The target was a bacterial YdhG-like domain-containing protein.

Target sequence: MPKTVQALLEDIRLLGEEQFQVVEAVRELVKKTIKPLSEEVKYGGILFSSGVAFGGVFAYKEHISVEFSHGAKIKDEAGFLEGTGKGRRHIKLRNLGELSAKKLAKYFPLALAAAKGGA

Starting minibinder sequence: SPEEVAREWMLARLRPFGEDLRTAWSERQIAESDARFERVETGDLEALEEFVEELHRAMLEVARLEREAAQQ

Folding the sequences together gives this model.
């Protein structure tokens, strides 16, 4: 049975109130920057799509990982992407302030464009 | 392919879930988990998904227990 976003958020709160708040803030930011947006709960996190899957957000005990399935194609001028895989990159968030400090809002449109392959 | 995309998402969970779990698991639990990973890593997607879901649930339980212990 597929888990709802609300059920996942309740699970994330077990990790900590700040983990919950950061995930909620990521959701608000991606909804504001990408329209239309679809969310799907999978693998302990939330996958984001807009016609095509482009990223996701995952909560862990000490950080939140915002992941970009085609992040290697992003021209990363700010330099916050981490990861060594052939396509996948991520940005780790330890607190609410890091959403702005790591310029997360700029990455979502770039991640979607990368997933579309210049479509 | 959709199967390759799903597998990439699932495999990406394993290291961070494992890192969160290894702080609380016994050597026996770690060995059993590693053995199961070897059986499912390249195999049936359903089995890999079940393993990923189990690791996620275990990570949440470890976090719950650690929070309870820290409050005492």

All structures and binding outcomes here were computed, and none was tested by experiment.

## Step 1: Positions 8 and 20

Against the starting binder, Glu8 to Phe with Asp20 to Glu likely lost heavily on predicted binding. Asp20 had hydrogen-bonded to the backbone of target Lys61, whereas the longer Glu20 reached target His63 instead. Binder Arg13 also lost its salt bridge to target Glu67. Position 8 only grazed target Arg88 either way, and neither substitution could be blamed alone.

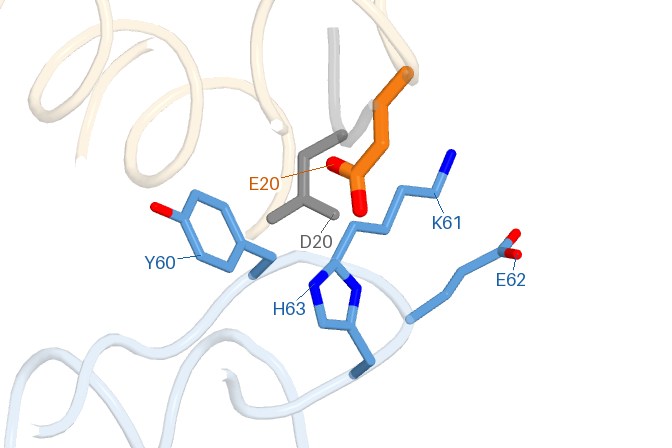
Asp20 to Glu near target Lys61 and His63, with the old side chain gray, the new one orange and target residues blue. Each close-up shows one of several predicted models, with close polar atoms joined by dashes; the discussion ignores those that don't recur across predictions.

## Step 2: Positions 59 and 60

For predicted binding, Met59 to Val with Leu60 to Trp was strongly detrimental. The shorter Val59 nearly let go of target Leu15. Trp60 kept leucine's contacts with target Asp11 and Leu15 and added Ile12, but binder Val52 came off target Tyr43. The bulky indole may have seated the helix less well.

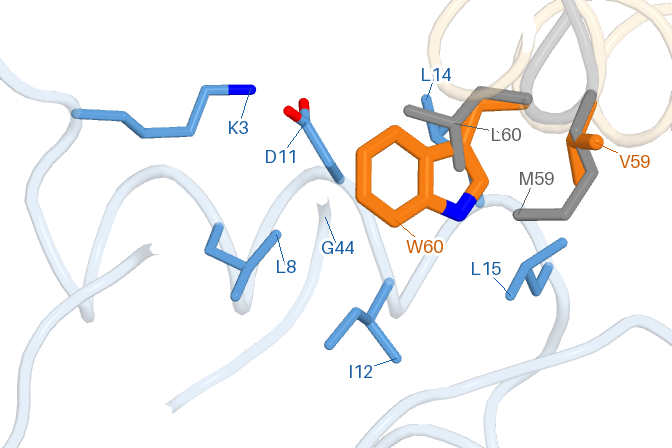
Met59 to Val and Leu60 to Trp beside target Asp11, Ile12 and Leu15.

## Step 3: Positions 13 and 67

The variant carrying Arg13 to Ile and Arg67 to Met was predicted to bind far worse than the working design, and could not be placed reliably. Binder Arg67 had been peripheral, but Arg13 had lain against target Tyr43 and Phe58, hydrogen-bonded to Tyr60 and paired with Glu67. Isoleucine's inability to make those polar links was a plausible cause.

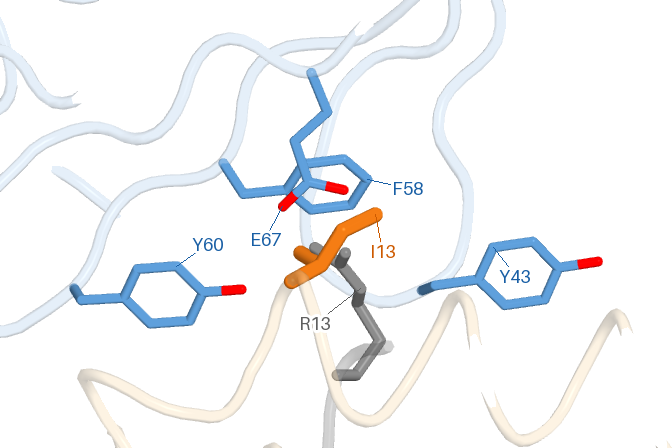
Arg13 to Ile, overlaid on the earlier pose, among target Tyr43, Phe58, Tyr60 and Glu67.

## Step 4: Positions 20 and 66

The modeled complex suggested that Asp20 to Asn with Glu66 to Asp left binding about unchanged. Asn20 kept the hydrogen bond to the backbone of target Lys61, and Asp66 kept the salt bridge to that lysine, although binder Thr23 lost its bond there. These conservative substitutions were not retained.

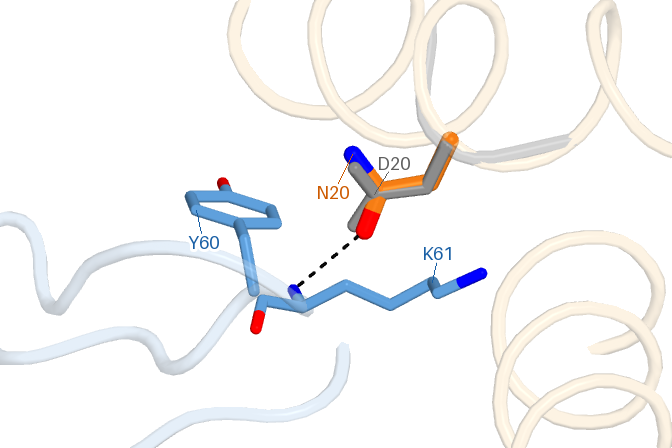
Asp20 to Asn beside target Tyr60 and Lys61.

## Step 5: Positions 10 and 59

With Met10 to Tyr and Met59 to Arg, predicted binding went up. Tyr10 rested on target Tyr43, as methionine had. Arg59 traded packing on target Leu15 for a hydrogen bond to the backbone of target Ala59, a plausible use of its long, donor-rich side chain. Their contributions were not separated, and both entered the working design.

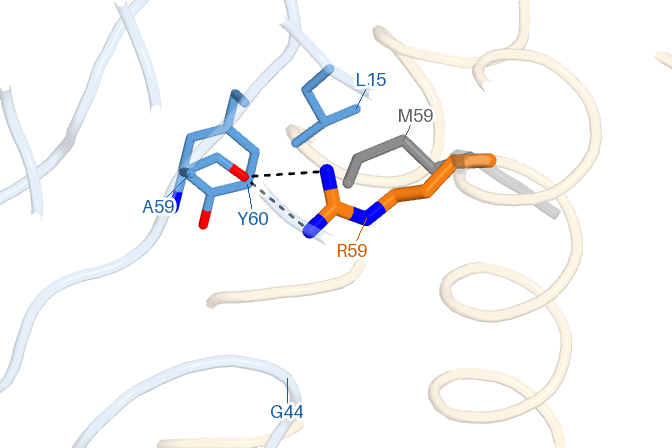
Met59 to Arg near target Leu15 and Ala59.

## Step 6: Positions 9, 16, 56 and 60

Against the working design, Trp9 to Tyr, Pro16 to Gly, His56 to Gln and Leu60 to Phe together likely won on predicted binding. Tyr9 kept the packing on target Tyr43, Leu47 and Phe58 while adding hydrogen bonds to Ser69 and its backbone. Gln56 hydrogen-bonded to the backbone of target Gly44, where histidine had simply rested.

Phe60 spread beyond target Asp11 and Leu15 to Leu8 and Ile12, a largely hydrophobic patch suited to a phenyl ring. Gly16 mostly gave up target Tyr60, while binder Glu8 gained contacts with the target loop at Gly85 and Lys86. All four substitutions were carried forward, sharing the credit.

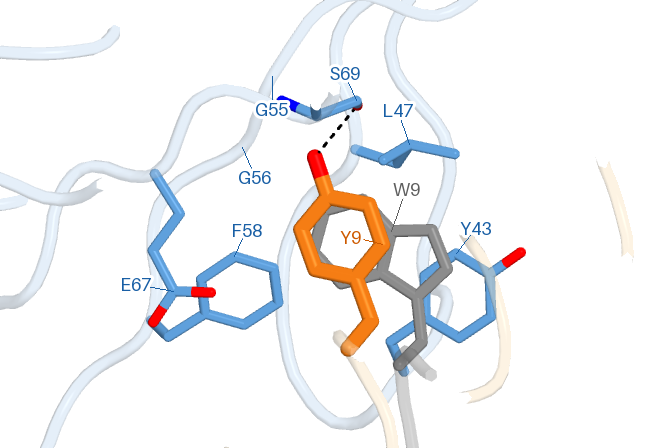
Trp9 to Tyr among target Tyr43, Leu47, Phe58 and Ser69.

## Step 7: Positions 8 and 67

As far as predicted binding went, Glu8 to Asp with Arg67 to Leu was about neutral. The shorter Asp8 exchanged hydrogen bonds to the backbone of target Lys86, Gly87 and Arg88 for a salt bridge with Arg88. Leu67 settled against target Leu14, which arginine had only skimmed. Gains perhaps offset losses, and neither substitution was kept.

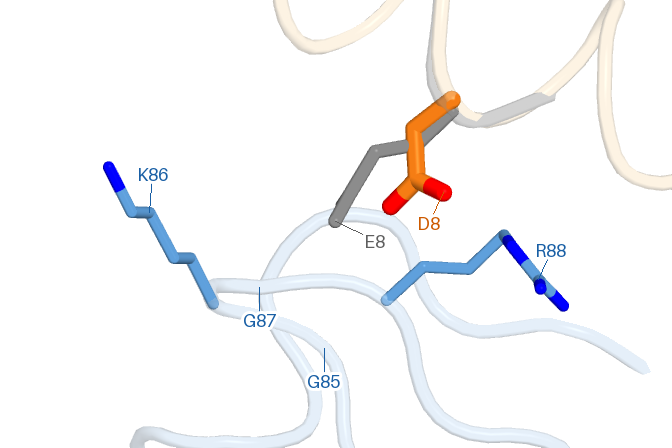
Glu8 to Asp beside the target loop from Gly85 to Arg88.

## Step 8: Positions 20 and 52

Predicted binding was judged far worse for Asp20 to Val with Val52 to Phe, and no trustworthy pose emerged. A valine side chain could not replace Asp20's hydrogen bond to the backbone of target Lys61. Phe52 might also have crowded target Tyr43 and Gly44, which Val52 had just brushed.

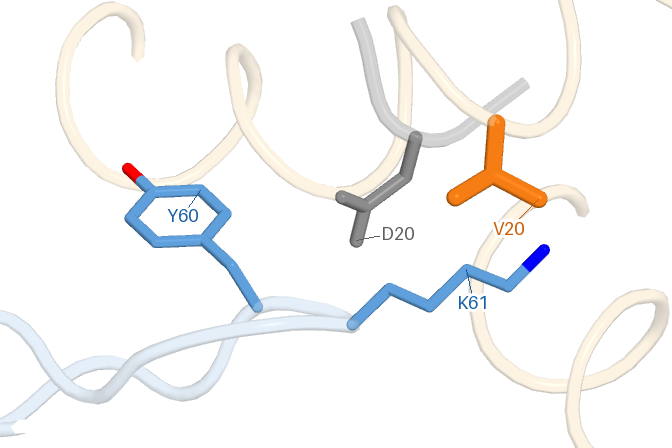
Asp20 to Val, overlaid on the earlier pose, beside target Tyr60 and Lys61.

## Step 9: Positions 13 and 67

Modeling suggested that Arg13 to Trp with Arg67 to His greatly loosened binding, leaving the pose uncertain. Tryptophan offered surface for the target's aromatic residues but no charge for target Glu67. As in step 3, losing binder Arg13 was the likelier cause, though the peripheral Arg67 again changed too.

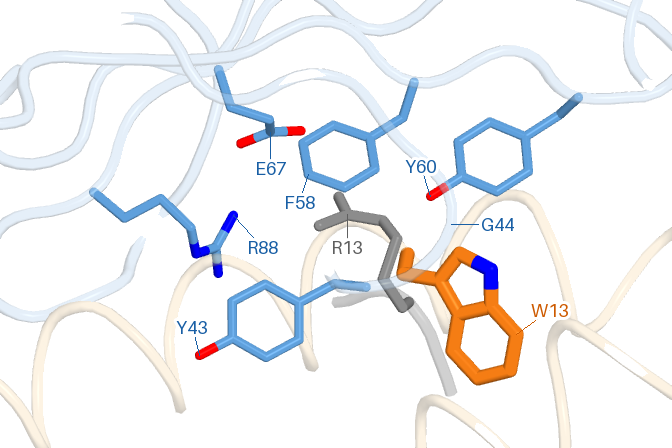
Arg13 to Trp among target Tyr43, Phe58, Tyr60 and Glu67.

## Step 10: Positions 59 and 60

With Arg59 to Ile and Phe60 to Trp, predicted binding went down sharply. Ile59 lost the hydrogen bond to target Ala59 and found no lasting partner. Trp60 kept phenylalanine's contacts and reached target Ala59 itself, but binder Glu8 slipped off target Gly85 and Lys86. Extra hydrophobic bulk apparently could not repay the polar losses.

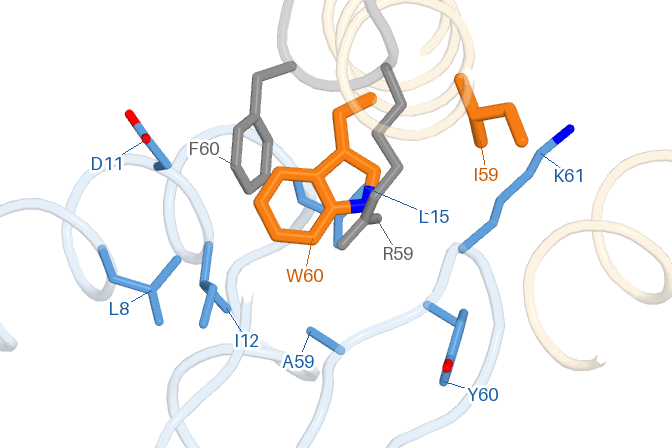
Arg59 to Ile and Phe60 to Trp near target Leu8, Ile12, Leu15 and Ala59.

## Step 11: Positions 64 and 66

Against the working design, Arg64 to Leu with Glu66 to Asp likely lost by a wide margin on predicted binding. Position 64 still only grazed target Leu14, and Asp66 lost a faint contact with target Lys61. The pose shifted, and binder Glu8 left target Gly85 and Lys86. The small local changes did not explain so large an effect.

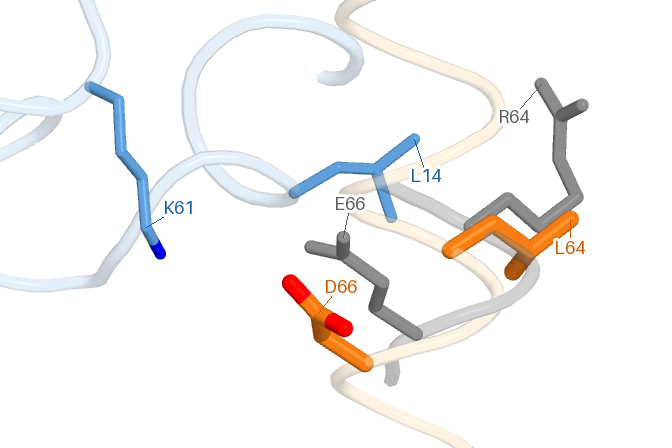
Arg64 to Leu and Glu66 to Asp near target Leu14 and Lys61.

## Step 12: Positions 9 and 10

For predicted binding, Tyr9 to Phe with Tyr10 to Leu was roughly neutral. Phe9 lost the hydrogen bonds to target Ser69 but preserved the ring's packing, and binder Val5 gained contact with that serine. Leu10 still rested on target Tyr43. Packing seemed to matter more than either hydroxyl, and the working design stayed unchanged.

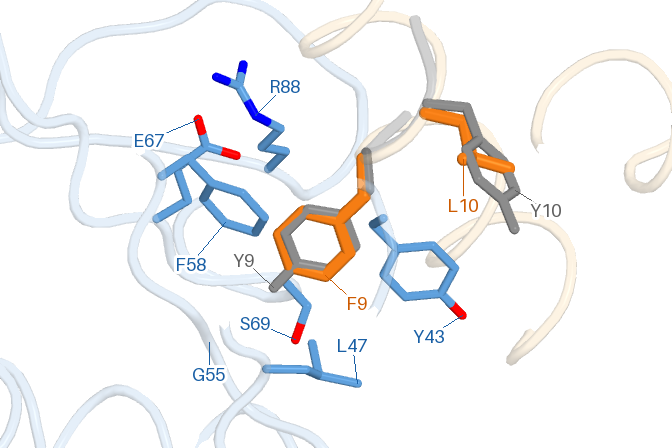
Tyr9 to Phe and Tyr10 to Leu near target Tyr43, Leu47, Phe58 and Ser69.

## Step 13: Positions 12 and 64

The variant with Ala12 to Gly and Arg64 to Tyr was judged about equivalent in predicted binding. Without its methyl group, position 12 largely withdrew from target Arg88, while Tyr64 turned a marginal contact with target Leu14 into packing. The effects may have canceled, and neither substitution was adopted.

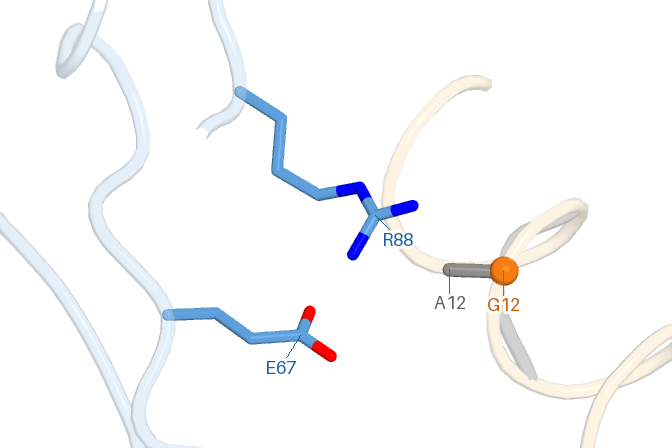
Ala12 to Gly near target Glu67 and Arg88.

## Step 14: Positions 10, 17, 53 and 56

The modeled complex suggested that Tyr10 to Leu, Phe17 to Tyr, Glu53 to Gln and Gln56 to Asn together loosened binding. Leu10 stayed on target Tyr43, and position 53 remained unengaged. Tyr17 kept target Tyr60 but exchanged packing on Gly44 for a hydrogen bond to the Tyr43 backbone. Asn56 seemed too short to keep glutamine's bond to target Gly44, and binder Tyr9 lost its bonds to target Ser69.

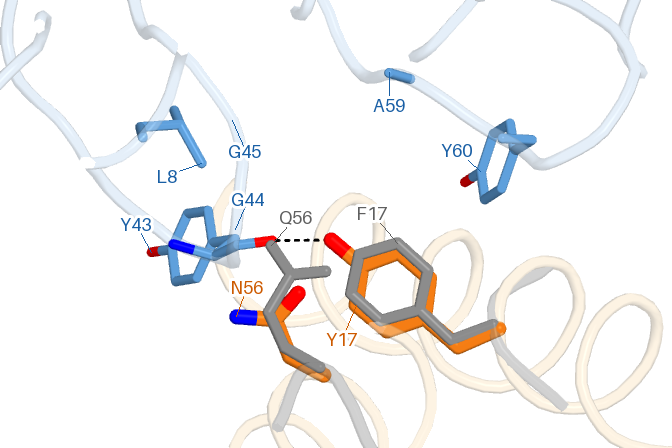
Phe17 to Tyr and Gln56 to Asn around target Tyr43, Gly44 and Tyr60.

## Step 15: Positions 10 and 59

With Tyr10 to Leu and Arg59 to Met, predicted binding fell steeply. Leu10 again contacted target Tyr43. Met59 lay against target Leu15 and Tyr60 without the bond to Ala59, and binder Glu8 left target Gly85 and Lys86. Since Leu10 had been tolerated in step 12, losing Arg59 was the stronger suspect.

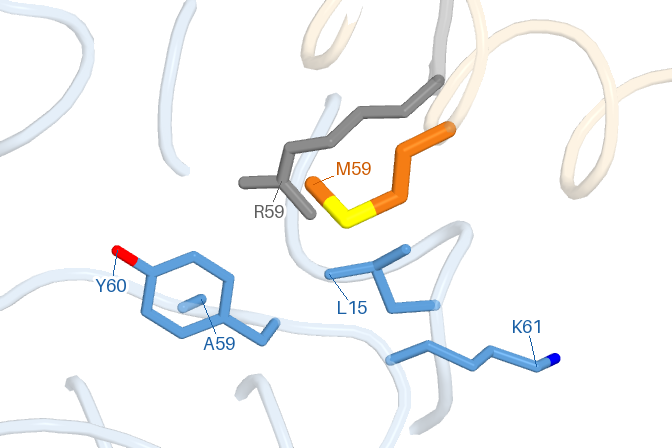
Arg59 to Met near target Leu15, Ala59 and Tyr60.

## Step 16: Positions 9, 12, 56 and 60

Against the working design, Tyr9 to His, Ala12 to Leu, Gln56 to Lys and Phe60 to Tyr likely lost heavily on predicted binding. No dependable pose was available to show why. Binder His9 and Tyr60 may have been too polar for their hydrophobic sites, Leu12 too large beside target Arg88, or Lys56 poorly matched to target Gly44.

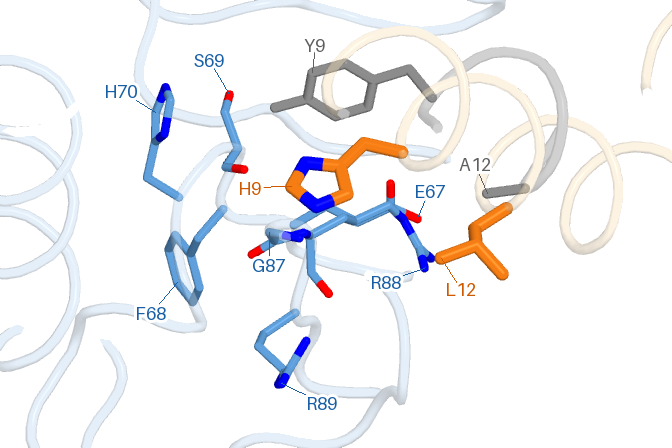
Tyr9 to His and Ala12 to Leu, overlaid on the earlier pose, near target Glu67, Ser69 and Arg88.

## The resulting design

The best design came from step 6, included the step 5 substitutions, and was predicted to bind far better than the start, with a confidently modeled interface.

Final sequence: SPEEVAREYYLARLRGFGEDLRTAWSERQIAESDARFERVETGDLEALEEFVEELQRARFEVARLEREAAQQ

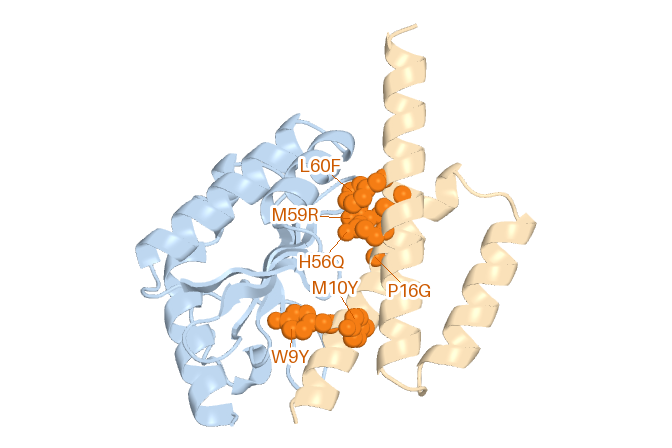
The final complex, with the target pale blue, the binder pale orange and side chains differing from the start as orange spheres.

On the binder's first helix, the predictions favored Tyr or Phe at position 9 against target Tyr43, Leu47 and Phe58, with Tyr or Leu at 10 also covering Tyr43. They favored Arg13 paired with target Glu67, Phe17 against target Gly44 and Tyr60, an acidic residue at 8 near target Arg88, and a short polar residue at 20 for the backbone of target Lys61.

On the third helix, they favored long hydrogen-bond donors, Gln56 and Arg59, reaching the backbones of target Gly44 and Ala59, with Phe60 covering target Leu8, Ile12 and Leu15. Although substitutions were always judged in groups, the predictions argued against hydrophobic replacements for binder Arg13 or Arg59, Glu or Val at 20, a shortened amide at 56, and Trp at 60.